# A nanobody against a HicB family antitoxin

Our target was the toxin-antitoxin system HicB family antitoxin from Chromatium okenii.

Target sequence: MNTMIYRGYTAHVEYDERDQILFGRVLGIKAIIGFHGETVAELRQDFENAIDFMIEDCHKNGKNPEQPVDGKIMLDVPPEVHGAVLVAVQTAGTSLNQWAAKEPLIYLMFSTLPF

Starting nanobody, numbered sequentially along the chain: DVQLVESGGGLVQAGGSLRVSCAASGRISRAYIMGWFRQAPGKEREFVAAIIWSDGSTYYADSVKGRFTISRDSAKNTVYLQMNSLKPEDTAVYYCAAGGYFDPDTGTLPDYDAYWGQGTQVTVSS

Predicted complex (target, then binder):
Amino acid sequence: MNTMIYRGYTAHVEYDERDQILFGRVLGIKAIIGFHGETVAELRQDFENAIDFMIEDCHKNGKNPEQPVDGKIMLDVPPEVHGAVLVAVQTAGTSLNQWAAKEPLIYLMFSTLPF
Amino acid sequence: DVQLVESGGGLVQAGGSLRVSCAASGRISRAYIMGWFRQAPGKEREFVAAIIWSDGSTYYADSVKGRFTISRDSAKNTVYLQMNSLKPEDTAVYYCAAGGYFDPDTGTLPDYDAYWGQGTQVTVSS
Repeated sequence: MNTMIYRGYTAHVEYDERDQILFGRVLGIKAIIGFHGETVAELRQDFENAIDFMIEDCHKNGKNPEQPVDGKIMLDVPPEVHGAVLVAVQTAGTSLNQWAAKEPLIYLMFSTLPF
Repeated sequence: DVQLVESGGGLVQAGGSLRVSCAASGRISRAYIMGWFRQAPGKEREFVAAIIWSDGSTYYADSVKGRFTISRDSAKNTVYLQMNSLKPEDTAVYYCAAGGYFDPDTGTLPDYDAYWGQGTQVTVSS
């Protein structure tokens, strides 16, 4: 898993071969926050600085910082999809939350949200 | 350090089109957000358009939506702003910027690791 966590915020991290540098981007908020470093230590420091700065910037502008994702999502699906999901959950002998967490549906729904 | 150099500004008649370019040099991070801001005489600098370097997502100020298009050429480390249907109120110095933080709700690019170009003048005559 290619992630870092600080103050409840999660970021995805990658290596960029073209520039031979590590970079990351914070997930699950509207604000766009990127960071980078030549080492893991530098990458983490830049990540932590970026989060601290975002929080300070929000306070300067009289705005509450966006909260980190809490793992809750509301979906509006066609009735036939809703029915199929309920049947699949019952057949698997699991819960809707556990079933949905193992399926790619959550990632597809994120791709259609405005952000 | 990253250096940003704008080009392509000039004088154009209302209703016309102009394309401005921003070439970035130095070490470019794919974590960067690049964009265009403008400042007319006697006014504060305002957001125009931004593009997320890593995935190409774009954002526009309401005043330019449908008329301006931001794009990128990753191989040349260059960002473009195509400005169509230009109006006299679009007259401003256009600044290229790059940074690690962008708030799409307010159109701010705070000065955390941000780099700014020197600007290019765009003048739209009536």

Nothing here was measured; structures and binding effects alike were computational predictions.

## CDR3 and the target's helix

We began with two CDR3 replacements, Y101I and P110N. The binder's Tyr101 lay against the target's Ile33, Phe53, Met54 and Asp57, and its Pro110 against Phe53. Compared with the starting design, the binder carrying both showed a gain in predicted affinity and became the parent sequence. Ile101 packed against the target's Ile33 and Ala50, while Asn110 only grazed the helix. This round alone could not apportion the credit.

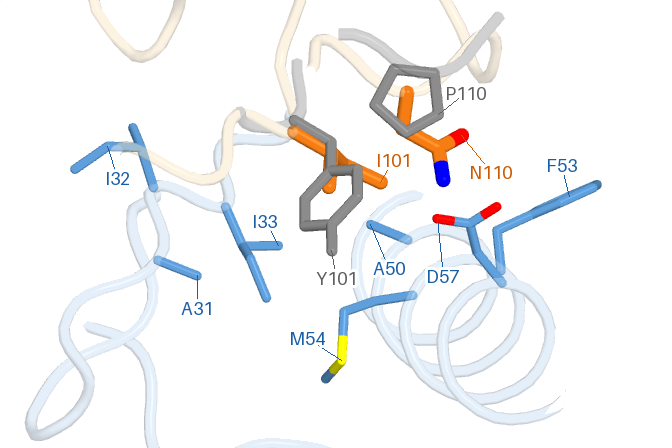
Y101I and P110N near the target's Ile33, Ala50 and Phe53, with old side chains gray, new ones orange and target residues blue. In every panel, a dashed line is a polar contact in that particular model; the text goes by what most predictions agree on, which may be fewer bonds.

Next came Y112R in CDR3, where tyrosine hydrogen-bonded to the target's Asp46 and covered Asn49, Ala50 and Phe53. With this replacement, modelled recognition of the target deteriorated. Arginine formed a salt bridge with Asp46 but left Asn49, so charge apparently could not make up for the ring's packing.

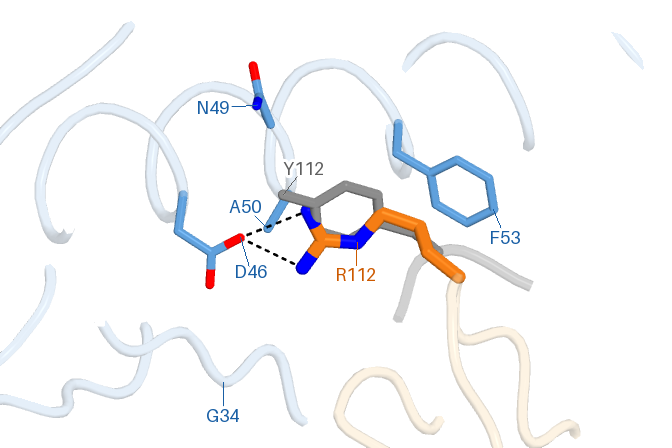
Y112R beside the target's Asp46, Asn49, Ala50 and Phe53.

Then G100L, at a CDR3 glycine whose backbone hydrogen-bonded to that of the target's Gly34. At a quick look, it seemed to help predicted binding, and it joined the parent sequence. Leucine kept the backbone bond and also packed against Gly34, probably filling space that glycine had left empty.

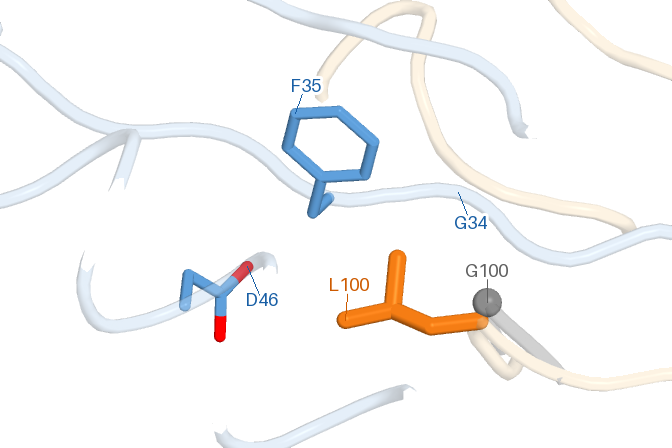
G100L beside the target's Gly34, Phe35 and Asp46.

I101Y restored tyrosine where the binder's isoleucine touched the target's Ile33 and Ala50. Here the replacement lowered computed binding. The ring reached the target's Ala31, Ile33 and Met54 but missed Ala50, suggesting that isoleucine fitted better between strand and helix.

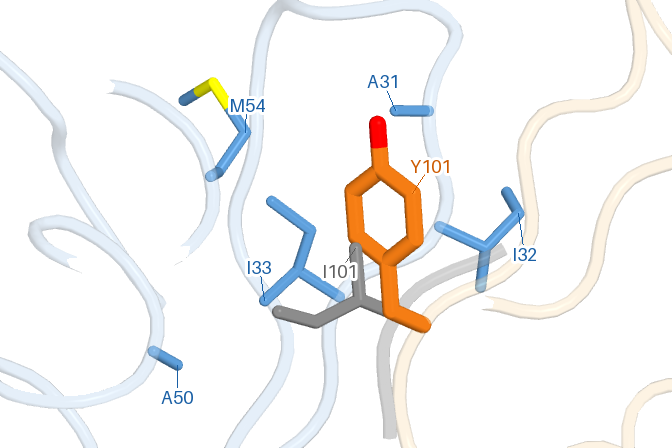
I101Y among the target's Ala31, Ile33, Ala50 and Met54.

## CDR1, CDR3 and the target's strand edge

The next round paired A31L with I101L. The binder's Ala31, in CDR1, sat against the target's Gly34, Phe35 and His36, and its Ile101 against Ile33 and Ala50. All told, this variant was predicted to bind far more weakly. It could not be placed reliably on the target; crowding at position 31 was plausible, but either leucine could have been responsible.

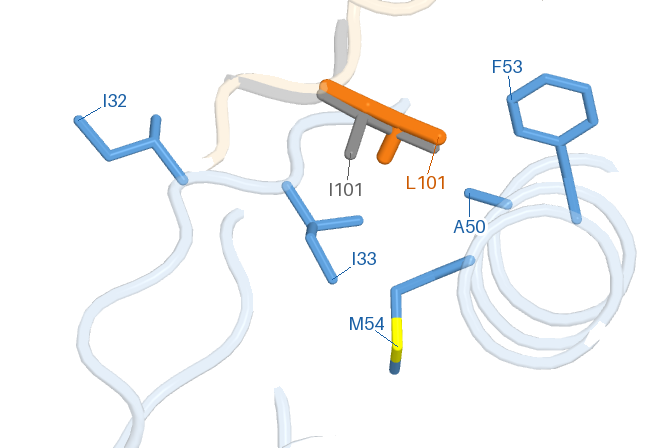
I101L near the target's Ile33, Ala50 and Met54.

L100R changed the binder's leucine that bonded to and packed against the target's Gly34. Relative to the parent sequence, the arginine binder gained predicted affinity, and we carried it forward. Arg100 kept the backbone pairing, added a side-chain hydrogen bond to Gly34's backbone and formed a salt bridge with the target's Asp46. Its length and positive charge likely let it link strand and helix.

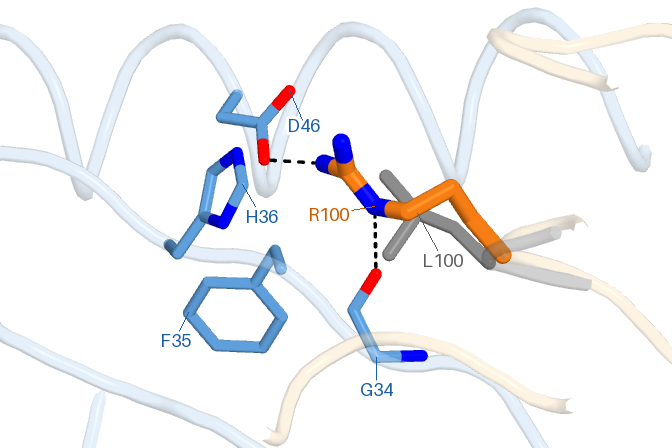
L100R beside the target's Gly34 and Asp46.

I101Y came up again, with the binder's Ile101 now touching the target's Ile33, Ala50 and Met54. Once it was made, modelled recognition deteriorated sharply. Tyrosine again missed Ala50, and the binder's Arg100 lost its extra bond to the target's Gly34, so the bulky ring may have unsettled its neighbour too.

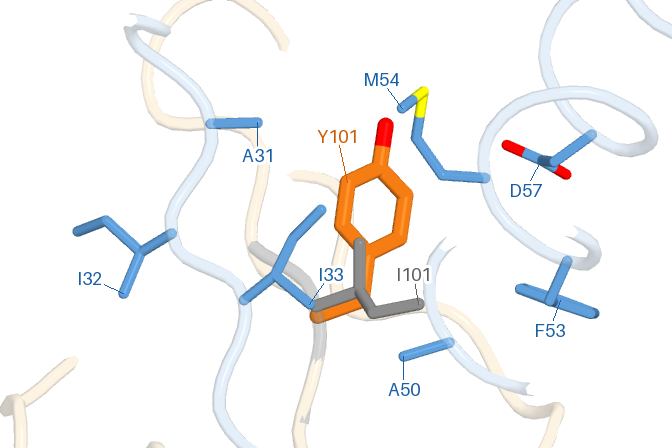
I101Y near the target's Ala31, Ile33, Ala50 and Met54.

Y32L and Y112S replaced two binder tyrosines: Tyr32 in CDR1, which just brushed the target's His36, and Tyr112, which engaged Asp46, Asn49, Ala50 and Phe53. In short, the pair seemed to hurt predicted binding badly. Leu32 found no stable contact, and Ser112 retained only the target's Phe53. Uncovering the helix was the likelier cause, though not an isolated one.

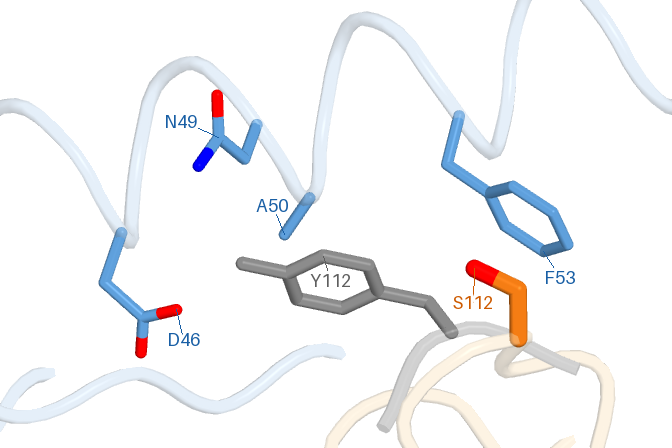
Y112S facing the target's Asp46, Asn49, Ala50 and Phe53.

R30G and I33V both fell in CDR1. The binder's Arg30 made salt bridges with the target's Glu14 and Asp16, packed against Phe23 and bonded through its backbone to Arg25; the binder's Ile33 touched the target's Ile32. Here the replacements lowered computed binding. Val33 still reached Ile32, whereas Gly30 merely skimmed Phe23, which cast more suspicion on the glycine.

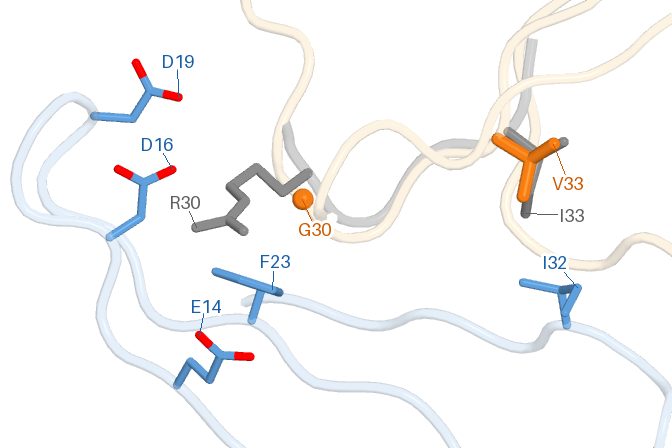
R30G and I33V near the target's Glu14, Asp16, Phe23 and Ile32.

I101P returned to the binder's isoleucine lying against the target's Ile33, Ala50 and Met54. Overall, the proline variant was expected to bind much more weakly. It kept Ile33 and Ala50 but lost Met54. Proline also restricts the backbone, perhaps awkwardly between two residues that paired with the target's strand.

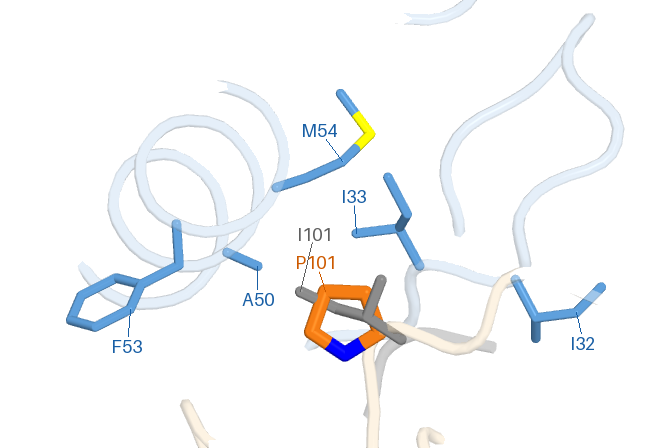
I101P among the target's Ile33, Ala50 and Met54.

S29T came with R100N. The binder's Ser29, in CDR1, hydrogen-bonded to the target's His36, while its Arg100 held Gly34 and Asp46. Against the parent sequence, this binder showed a large loss of predicted affinity. Thr29 kept the His36 bond and added contact with the target's Ile21. Asn100 preserved the bonds to Gly34 but not the salt bridge, a probable contributor, although threonine could not be cleared.

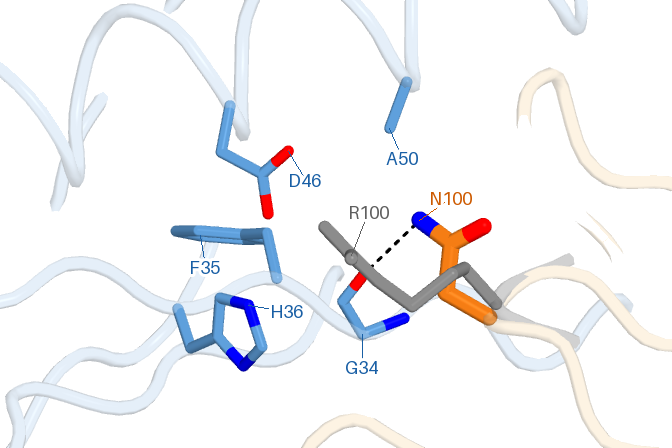
R100N near the target's Gly34 and Asp46.

## The CDRs across the target's sheet

I52V shortened a CDR2 side chain resting on the target's Ile32. With it, modelled recognition continued essentially unaltered, and the parent sequence stayed. Valine made the same contact, so the missing carbon was evidently dispensable.

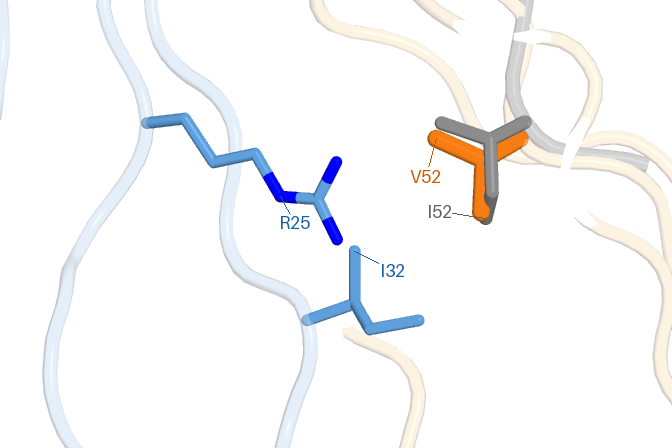
I52V near the target's Ile32 and Arg25.

R30S was then combined with I101Y. The binder's Arg30 engaged the target's Glu14, Asp16, Phe23 and Arg25, and its Ile101 touched Ile33, Ala50 and Met54. On a quick pass, the combination seemed to hurt predicted binding. Ser30 hydrogen-bonded to Asp16 and still touched Phe23, while Tyr101 once more missed Ala50. Since I101Y had been costly alone, serine was not necessarily to blame.

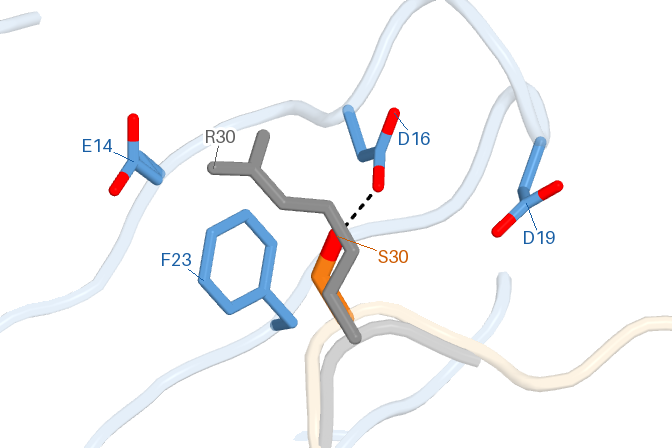
R30S near the target's Glu14, Asp16 and Phe23.

R30N changed only that arginine, with its salt bridges to the target's Glu14 and Asp16. Here the replacement kept computed binding about steady and was not adopted. Asparagine hydrogen-bonded to Asp16 and kept both the Phe23 packing and the backbone bond to Arg25. Those contacts apparently sufficed without a positive charge.

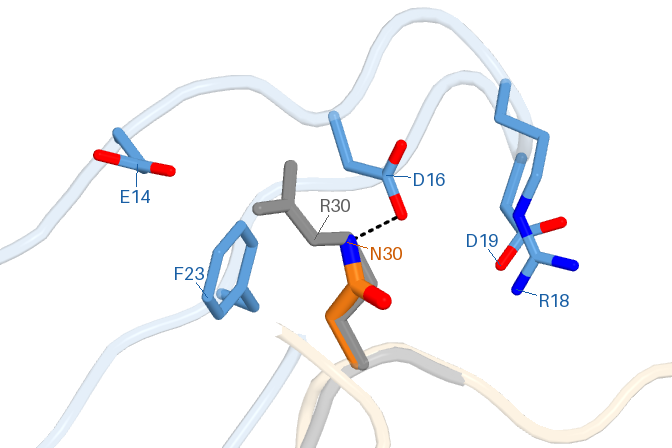
R30N beside the target's Glu14, Asp16 and Phe23.

A31G and R100H altered the binder's alanine against the target's Gly34, Phe35 and His36, and its arginine spanning Gly34 and Asp46. Taken together, they gave a variant predicted to bind far more weakly. Gly31 made only faint contacts, and His100 hydrogen-bonded to the target's His36 but lacked the Asp46 salt bridge. Either loss could have mattered.

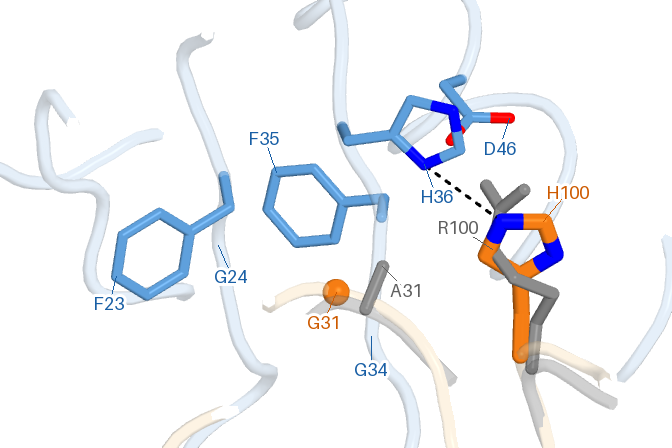
R100H and A31G near the target's Gly34, Phe35, His36 and Asp46.

S29Y arrived with F102N. The binder's Ser29 bonded to the target's His36, and its Phe102, in CDR3, met the target's Ile32 through both backbone pairing and packing. Compared with the parent sequence, this binder suffered a steep loss of predicted affinity. No dependable binding arrangement emerged, so contacts could not tell us why.

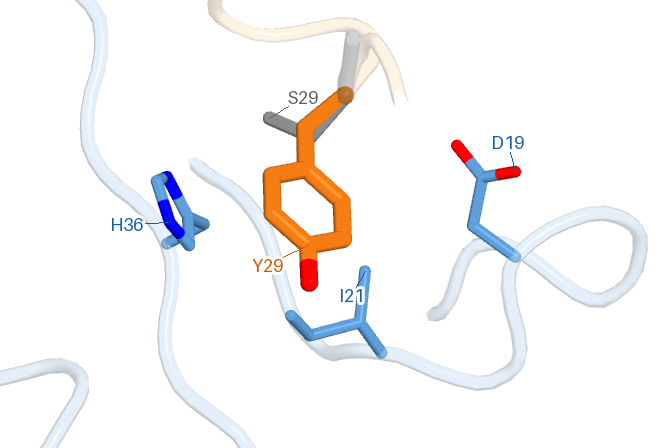
S29Y near the target's Asp19, Ile21 and His36.

R100A trimmed the binder's arginine that held the target's Gly34 and Asp46. Once it was made, modelled recognition deteriorated. Only the backbone pairing with Gly34 survived, and the binder's Asp113 now sat close to the like-charged Asp46. Arginine had probably both gripped that acid and eased the repulsion.

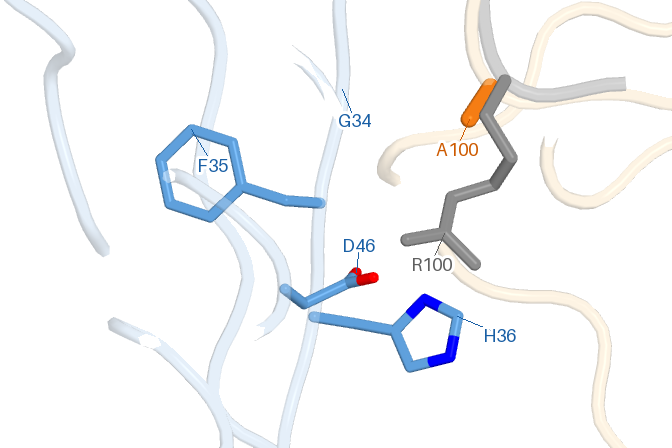
R100A beside the target's Gly34 and Asp46.

## What the target wanted from a binder

The best design was the parent sequence established by L100R. It differed from the start by G100R, Y101I and P110N, and was predicted to bind far better, with a confidently modelled interface.

Final sequence: DVQLVESGGGLVQAGGSLRVSCAASGRISRAYIMGWFRQAPGKEREFVAAIIWSDGSTYYADSVKGRFTISRDSAKNTVYLQMNSLKPEDTAVYYCAAGRIFDPDTGTLNDYDAYWGQGTQVTVSS

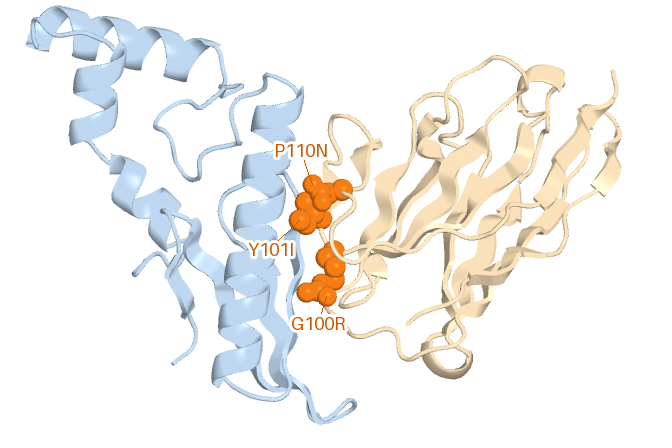
The whole final complex, with the target pale blue, the binder pale orange and side chains that differ from the start as orange spheres.

The predictions favored a CDR3 whose backbone, at positions 100 and 102, paired with the target's Gly34 and Ile32. Position 100 did best with a long, positive arginine reaching the target's Asp46. Position 101 preferred a branched, hydrophobic isoleucine against the target's Ile33, Ala50 and Met54, and position 112 a tyrosine lying along the helix from Asp46 to Phe53.

Elsewhere on the binder, the models accepted arginine or asparagine at 30, facing the target's Asp16 and Phe23, and isoleucine or valine at 52. They argued against tyrosine or proline at 101, arginine at 112 and alanine at 100. Keeping the binder's small Ser29 and Ala31, along with Tyr32 and Phe102, looked prudent, although those positions were changed only in pairs.